A tryptophan in a surface loop is the most distinctive residue of this site on a DUF1877 family protein from Micromonosporaceae. Around it lie the start of the target's chain and several helices rich in acidic residues.

Target sequence: MSAIASLHIVKAADLPEIVGAAGEGLAYEAIDRVGRANGDDYAWSGHVMLNVLTSLDELDIMLASPSLQEASDAINADYDGVTLIDSSAKAFLDRLEPAAYRPADLVDLAELGLDDEETGYAMEDTLTLLRDTIAGLADDEVLLLHIG

Starting sequence of the 68-residue minibinder: IVELYYYLRELRRKIRKYKKEGNDELYEEYKKKYKELMEYLKEDYEKDRDYFKEKRAKSGGRKYFRRV

Co-folded model of the target and the binder:
Amino acid sequence: MSAIASLHIVKAADLPEIVGAAGEGLAYEAIDRVGRANGDDYAWSGHVMLNVLTSLDELDIMLASPSLQEASDAINADYDGVTLIDSSAKAFLDRLEPAAYRPADLVDLAELGLDDEETGYAMEDTLTLLRDTIAGLADDEVLLLHIG
Amino acid sequence: IVELYYYLRELRRKIRKYKKEGNDELYEEYKKKYKELMEYLKEDYEKDRDYFKEKRAKSGGRKYFRRV
């Protein structure tokens, strides 16, 4: 079974509760309790999301919040595959426009078995989701993106 | 399976690091590991391609960002 990507919006003030729960092996339950699911499920494989995020990193579009690294490490110790993205990522919004990219500009999704048409749609869907979700973050909110 | 996604991110990070440092030996070593991982992920993706295709058809496309 391919990985599933899921997005939750959590209050930054609730991150300590999630971190504490991760210490008890209960990060998933805490995220479900204090977070809200962000819209409809992501309908591409989590492998697609992972490759897009990694390609963005290579372009110096570092969506993961540097100020949340300690919390991210603690959560990932229990619930692996989490990226914490806060409102500081809004600095990248104009670089998350799908129209700015050709499929060849991001990591070659053909390596995963997508054809050219699928690659174009996957790239557009994924960038649009990330852009719109980040654009909507309040200053006290964090996007918790899990691939797992 | 979950460790593989963390591993992909680490492999790409190492590749960038060693390329920047000019360490050709480690750069090539991590590129080889990356290629091996991508072949595995391709096989895994292809097993479930129809599942995700059907999921997209049911969701009506590009509705991932609705504000609540």

The structures and binding effects described here are plausible, but all are computed and none is measured.

The binder has two helices and a tail. Its first helix lies along the target's His47 to Glu58, while its second runs past the target's Leu112 toward the tryptophan, Trp44. Each design is compared with the reference, the best sequence so far, and mutations always refer to the binder.

Arg67→Val leaves predicted binding about the same. Neither side chain holds a steady contact from this tail position, so removing the charge appears to cost little. The starting design remains the reference.

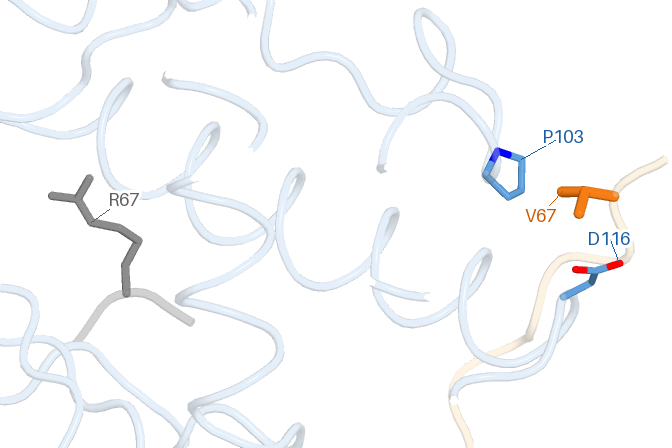
Arg67→Val with the target's Pro103 and Asp116, showing the old side chain in gray, the new in orange and target residues in blue. Throughout, dashed lines are the polar contacts of just the one model drawn; the description keeps to bonds found in a majority of the models.

With Glu46→Pro and Lys63→Arg, computed binding goes down, and no reliable pose emerges. Glu46 only grazed the target's Leu112 and Gly113, and Lys63 had no stable partner. Proline lacks the backbone hydrogen a helix needs, making damage to the second helix a likely, though unisolated, cause.

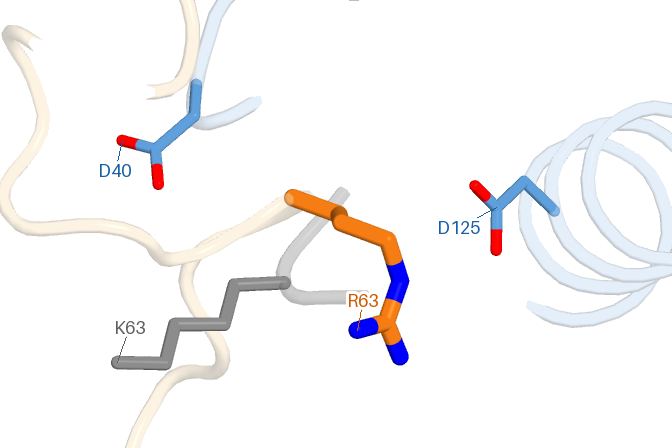
Lys63→Arg with the target's Asp40 and Asp125.

Arg12→Asn together with Asp48→Met comes out behind in the prediction, again without a dependable pose. Arg12 lay against the target's Thr54 and hydrogen-bonded to Ser55, while Asp48 bonded to the backbone of the target's Ser2. Asparagine may be too short for the first role, and methionine is poorly suited to the second.

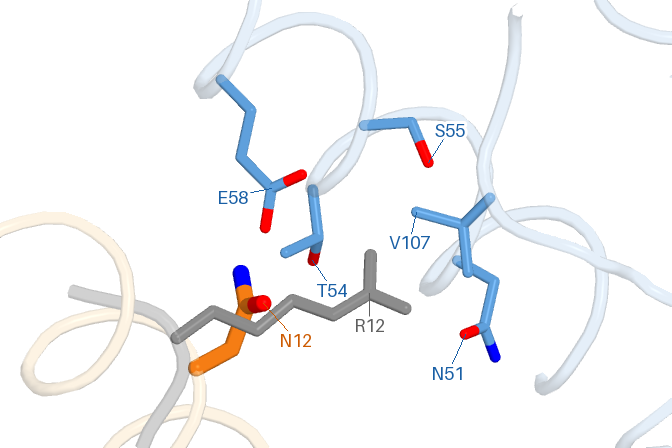
Arg12→Asn with the target's Asn51, Thr54, Ser55 and Glu58.

Predicted binding is stronger with Ile1→Leu and Arg12→Lys. Position 1 has no steady contact in either form. Lys12 keeps the hydrogen bond to the target's Ser55, adds bonds to Thr54 and the Asn51 backbone, and rests against Glu58. Its compact charged tip may fit well among these oxygens, although the two mutations share the credit. This design becomes the reference.

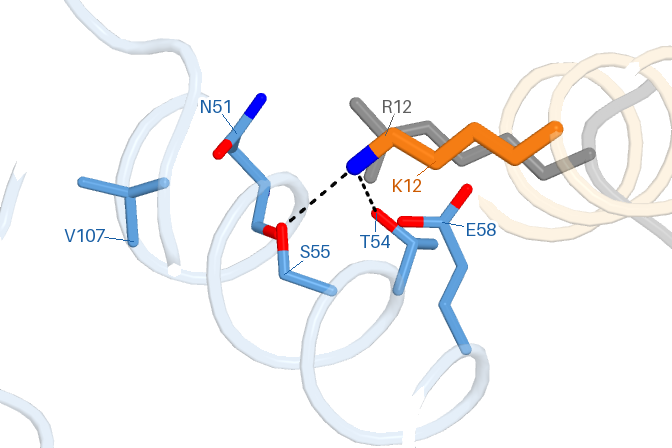
Arg12→Lys with the target's Asn51, Thr54, Ser55 and Glu58.

Met38→Pro with Lys42→Leu makes predicted binding far weaker and leaves the pose uncertain. Both original residues, on the second helix, lay against the target's stretch from Glu111 to Gly113. A proline here probably distorts the helix, obscuring whatever leucine does.

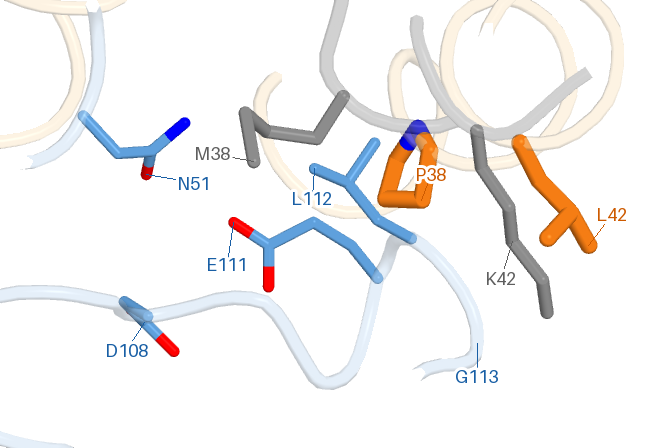
Met38→Pro and Lys42→Leu with the target's Glu111, Leu112 and Gly113.

Combining Lys12→Arg with Lys42→Ser lowers computed binding. Arg12 forms a salt bridge with the target's Glu58 but gives up the hydrogen bonds to Asn51 and Thr54. Ser42 bonds to the backbone of the target's Leu112 but no longer reaches Gly113. The new polar contacts apparently do not repay the losses.

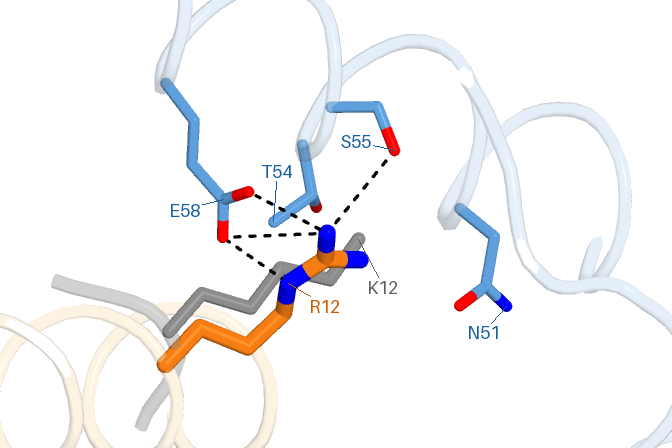
Lys12→Arg with the target's Asn51, Thr54, Ser55 and Glu58.

Arg56→Ile, on its own, comes out behind in the prediction. Late in the second helix, arginine lay against the target's Ala43 and Trp44 and hydrogen-bonded to the Ala43 backbone. Isoleucine preserves the packing but cannot make that bond, suggesting that hydrophobic contact alone is not enough here.

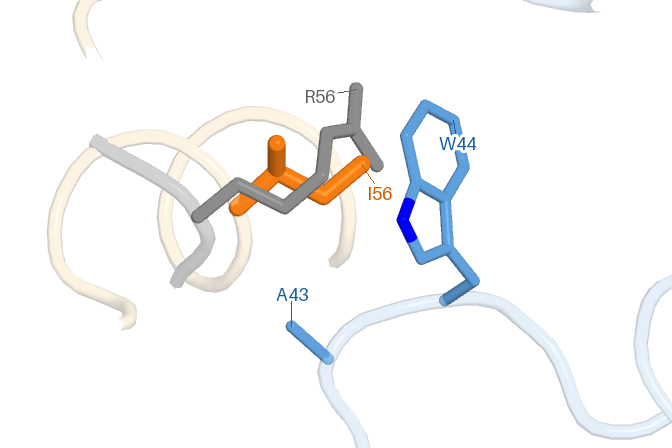
Arg56→Ile with the target's Ala43 and Trp44.

Computed binding goes down with Leu8→Tyr and Lys42→Trp. Tyr8 trades leucine's packing against the target's Leu50 and Thr54 for a hydrogen bond to Asp108, while Trp42 touches the same residues as lysine did. The binder shifts and its Lys12 loses the target's Thr54, perhaps because the larger rings crowd the interface.

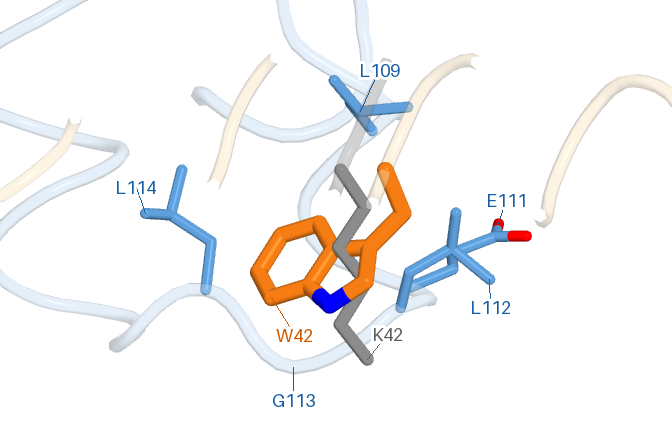
Lys42→Trp with the target's Glu111, Leu112, Gly113 and Leu114.

Asp48→Glu leaves the prediction essentially unchanged. The longer acid still touches the target's Ser2 but loses its hydrogen bonds there and its contact with Met1. New salt bridges from the binder's tail may compensate. The reference keeps aspartate.

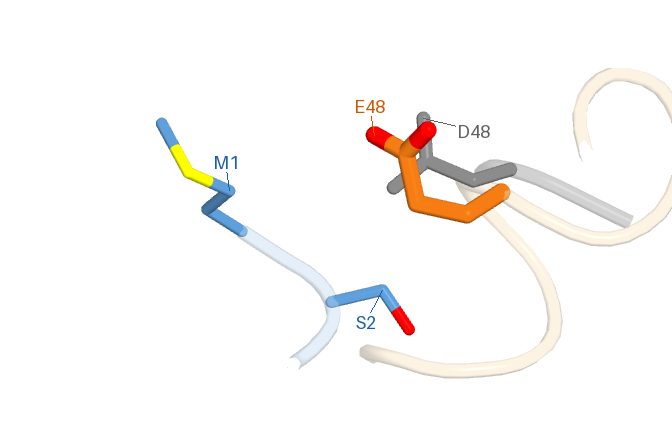
Asp48→Glu with the target's Met1 and Ser2.

For Tyr64→Glu, computed binding holds about level. The tyrosine rested on the target's Tyr121, whereas glutamate finds no steady partner. The binder's Arg62 meanwhile pairs with the target's Asp125, so the tail seems able to exchange one contact for another. Tyrosine is retained.

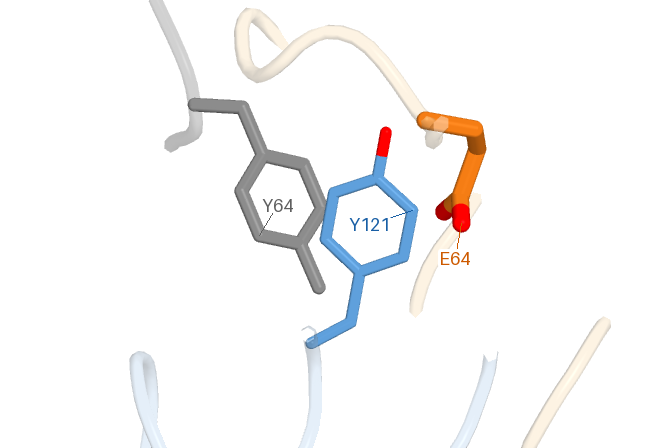
Tyr64→Glu with the target's Tyr121.

Arg62→Ser comes out ahead in the prediction. Arginine had no steady contact, and serine only brushes the target's Asp40. The gains lie further along the tail, where Lys63 pairs with the target's Asp132, Tyr64 meets its Leu129 and Phe65 meets its Tyr42. A small residue may let these neighbors settle. This design is the new reference.

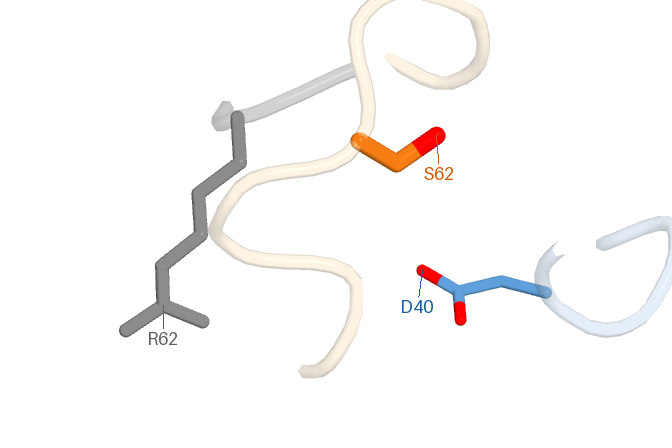
Arg62→Ser with the target's Asp40.

Arg67→Lys makes no appreciable difference to predicted binding and is not kept. Only a glancing touch on the target's Tyr121 disappears, consistent with the earlier tolerance of valine.

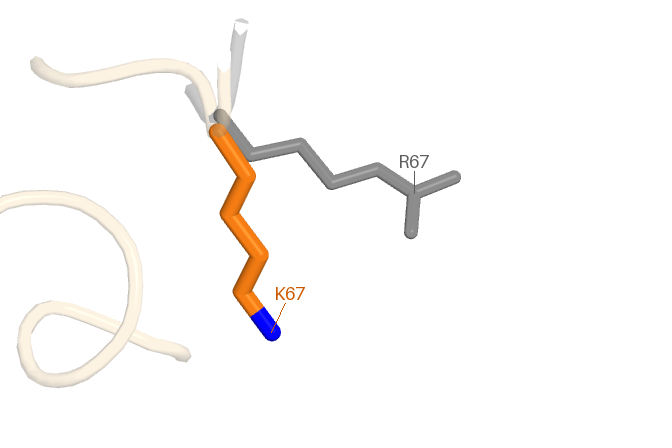
Arg67→Lys, with no target residue near enough to be drawn.

With Glu3→Lys and Met38→Arg, computed binding goes up. Position 3 barely reaches the target's Asp80 in either form, and Arg38 stays against the target's Glu111 while leaving Leu112. The binder's Leu1 now nestles against the target's Ala3, His47 and Leu50, though Leu8 loses its hold on that leucine. Both mutations add positive charge near acids, a plausible benefit that cannot be divided between them. Both pass into the reference.

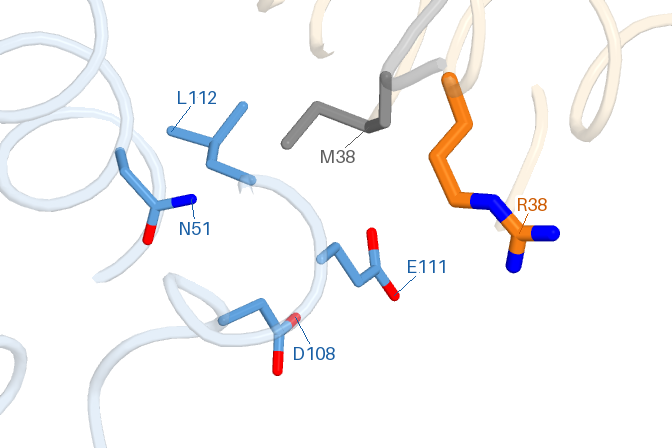
Met38→Arg with the target's Asn51, Asp108, Glu111 and Leu112.

Arg9→Gly with Phe52→Leu falls far behind in the prediction. In this reference, Arg9 hydrogen-bonds to the target's Thr54 and Ser55 and lies against Glu58; glycine forfeits nearly all of that and favors a helix less. Phe52 spans the target's Ile4, Trp44 and Ser45, whereas leucine reaches only Ser45. Both helices lose contacts, so either mutation could be responsible.

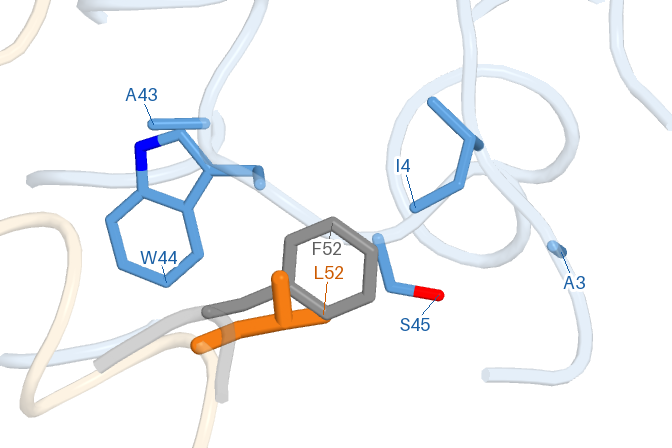
Phe52→Leu with the target's Ile4, Trp44 and Ser45.

Predicted binding is much weaker with Lys42→Val and Arg66→Glu. Valine scarcely reaches the target's Leu112, on which lysine rested. Glu66 loses arginine's light contact with the target's Tyr121 and Asp125, and the neighboring Tyr64 and Phe65 lose contacts too. Repulsion from the acidic surface may loosen the tail, though valine could also contribute.

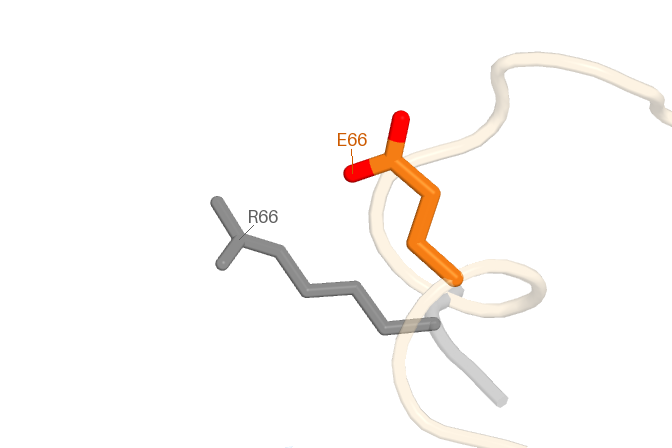
Arg66→Glu, with no target residue near enough to be drawn.

Asp48→Glu, tried on the present reference, lowers computed binding. Glutamate leaves the target's Met1 and hydrogen-bonds to Ser45 and the Ala3 backbone. Elsewhere, the binder's Tyr51 loses the target's Met1, and Arg13 loses its salt bridge to the target's Glu58. A mutation that was neutral earlier can evidently become costly once the surrounding contacts change.

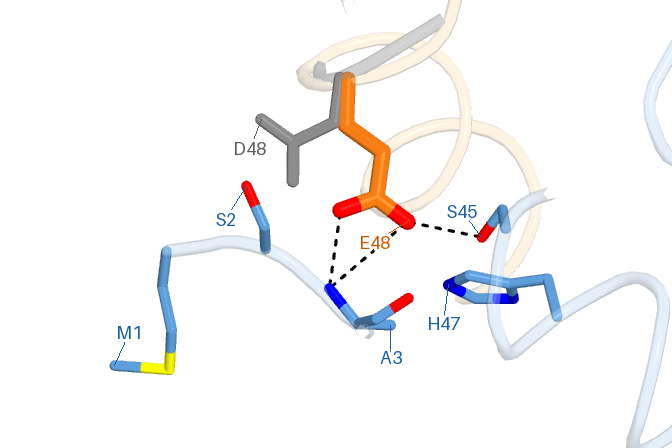
Asp48→Glu with the target's Met1, Ser2, Ala3 and Ser45.

Arg38→Ile comes out behind in the prediction. Both side chains lie against the target's Glu111, but isoleucine offers that acid no opposite charge, and its branched shape suits a helix less well. The first helix also rearranges, with Leu1 losing its packing as Leu8 regains the target's Leu50. This supports arginine over isoleucine without showing which effect matters most.

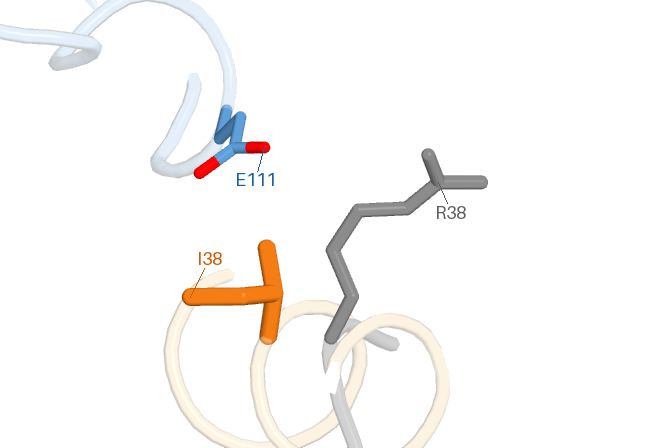
Arg38→Ile with the target's Glu111.

Computed binding drops sharply with Phe52→Met and Arg56→Gln. Both original residues pressed against the target's Trp44. Methionine only skims it and Ala43, glutamine barely reaches Ala43, and the pose shifts. New polar contacts from the binder's Arg38 and Asp48 apparently cannot replace the broad surfaces around the tryptophan.

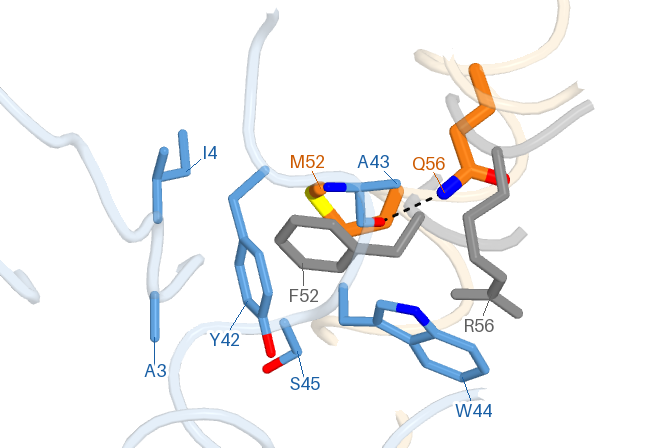
Phe52→Met and Arg56→Gln with the target's Ile4, Ala43, Trp44 and Ser45.

The best design overall is therefore the reference carrying Ile1→Leu, Glu3→Lys, Arg12→Lys, Met38→Arg and Arg62→Ser. Its predicted binding is far stronger than that of the start, and its interface is modelled with confidence.

Final sequence: LVKLYYYLRELKRKIRKYKKEGNDELYEEYKKKYKELREYLKEDYEKDRDYFKEKRAKSGGSKYFRRV

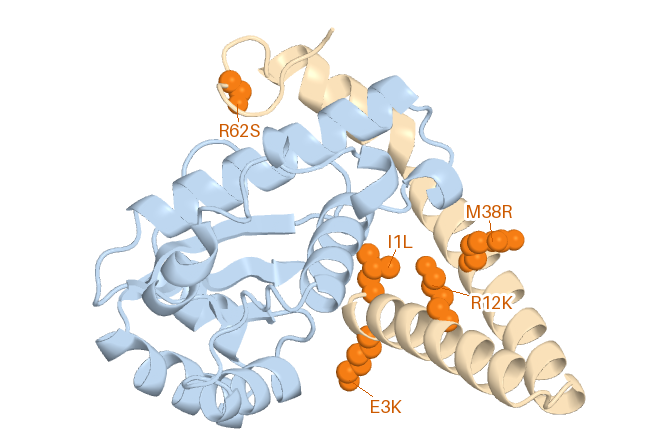
The final complex, with the target in pale blue, the binder in pale orange and the mutated side chains as orange spheres.

The predictions favor a binder that surrounds the target's Trp44 with large side chains: aromatic Phe52 and Phe65, and the long, charged Arg56. Of these, only Arg56 was tested alone. The target's His47 and Leu50 take hydrophobic and aromatic packing from the binder's Leu1 and Tyr5, with Tyr45 also covering His47. The short acid Asp48 is preferred beside the target's Met1.

Around this core, the models favor long, positive side chains facing the target's acids. Binder Arg9 and Arg13 meet Glu58, Lys12 now pairs with Asp108, Arg38 lies on Glu111, Arg49 pairs with Glu118 and Lys63 with Asp132. The tail does better with a small serine at position 62 and tolerates change at 67. The predictions argue against helical prolines, smaller residues at 9, 52 and 56, added bulk at 8 and 42, and an acid at 66, although most of these warnings rest on paired mutations.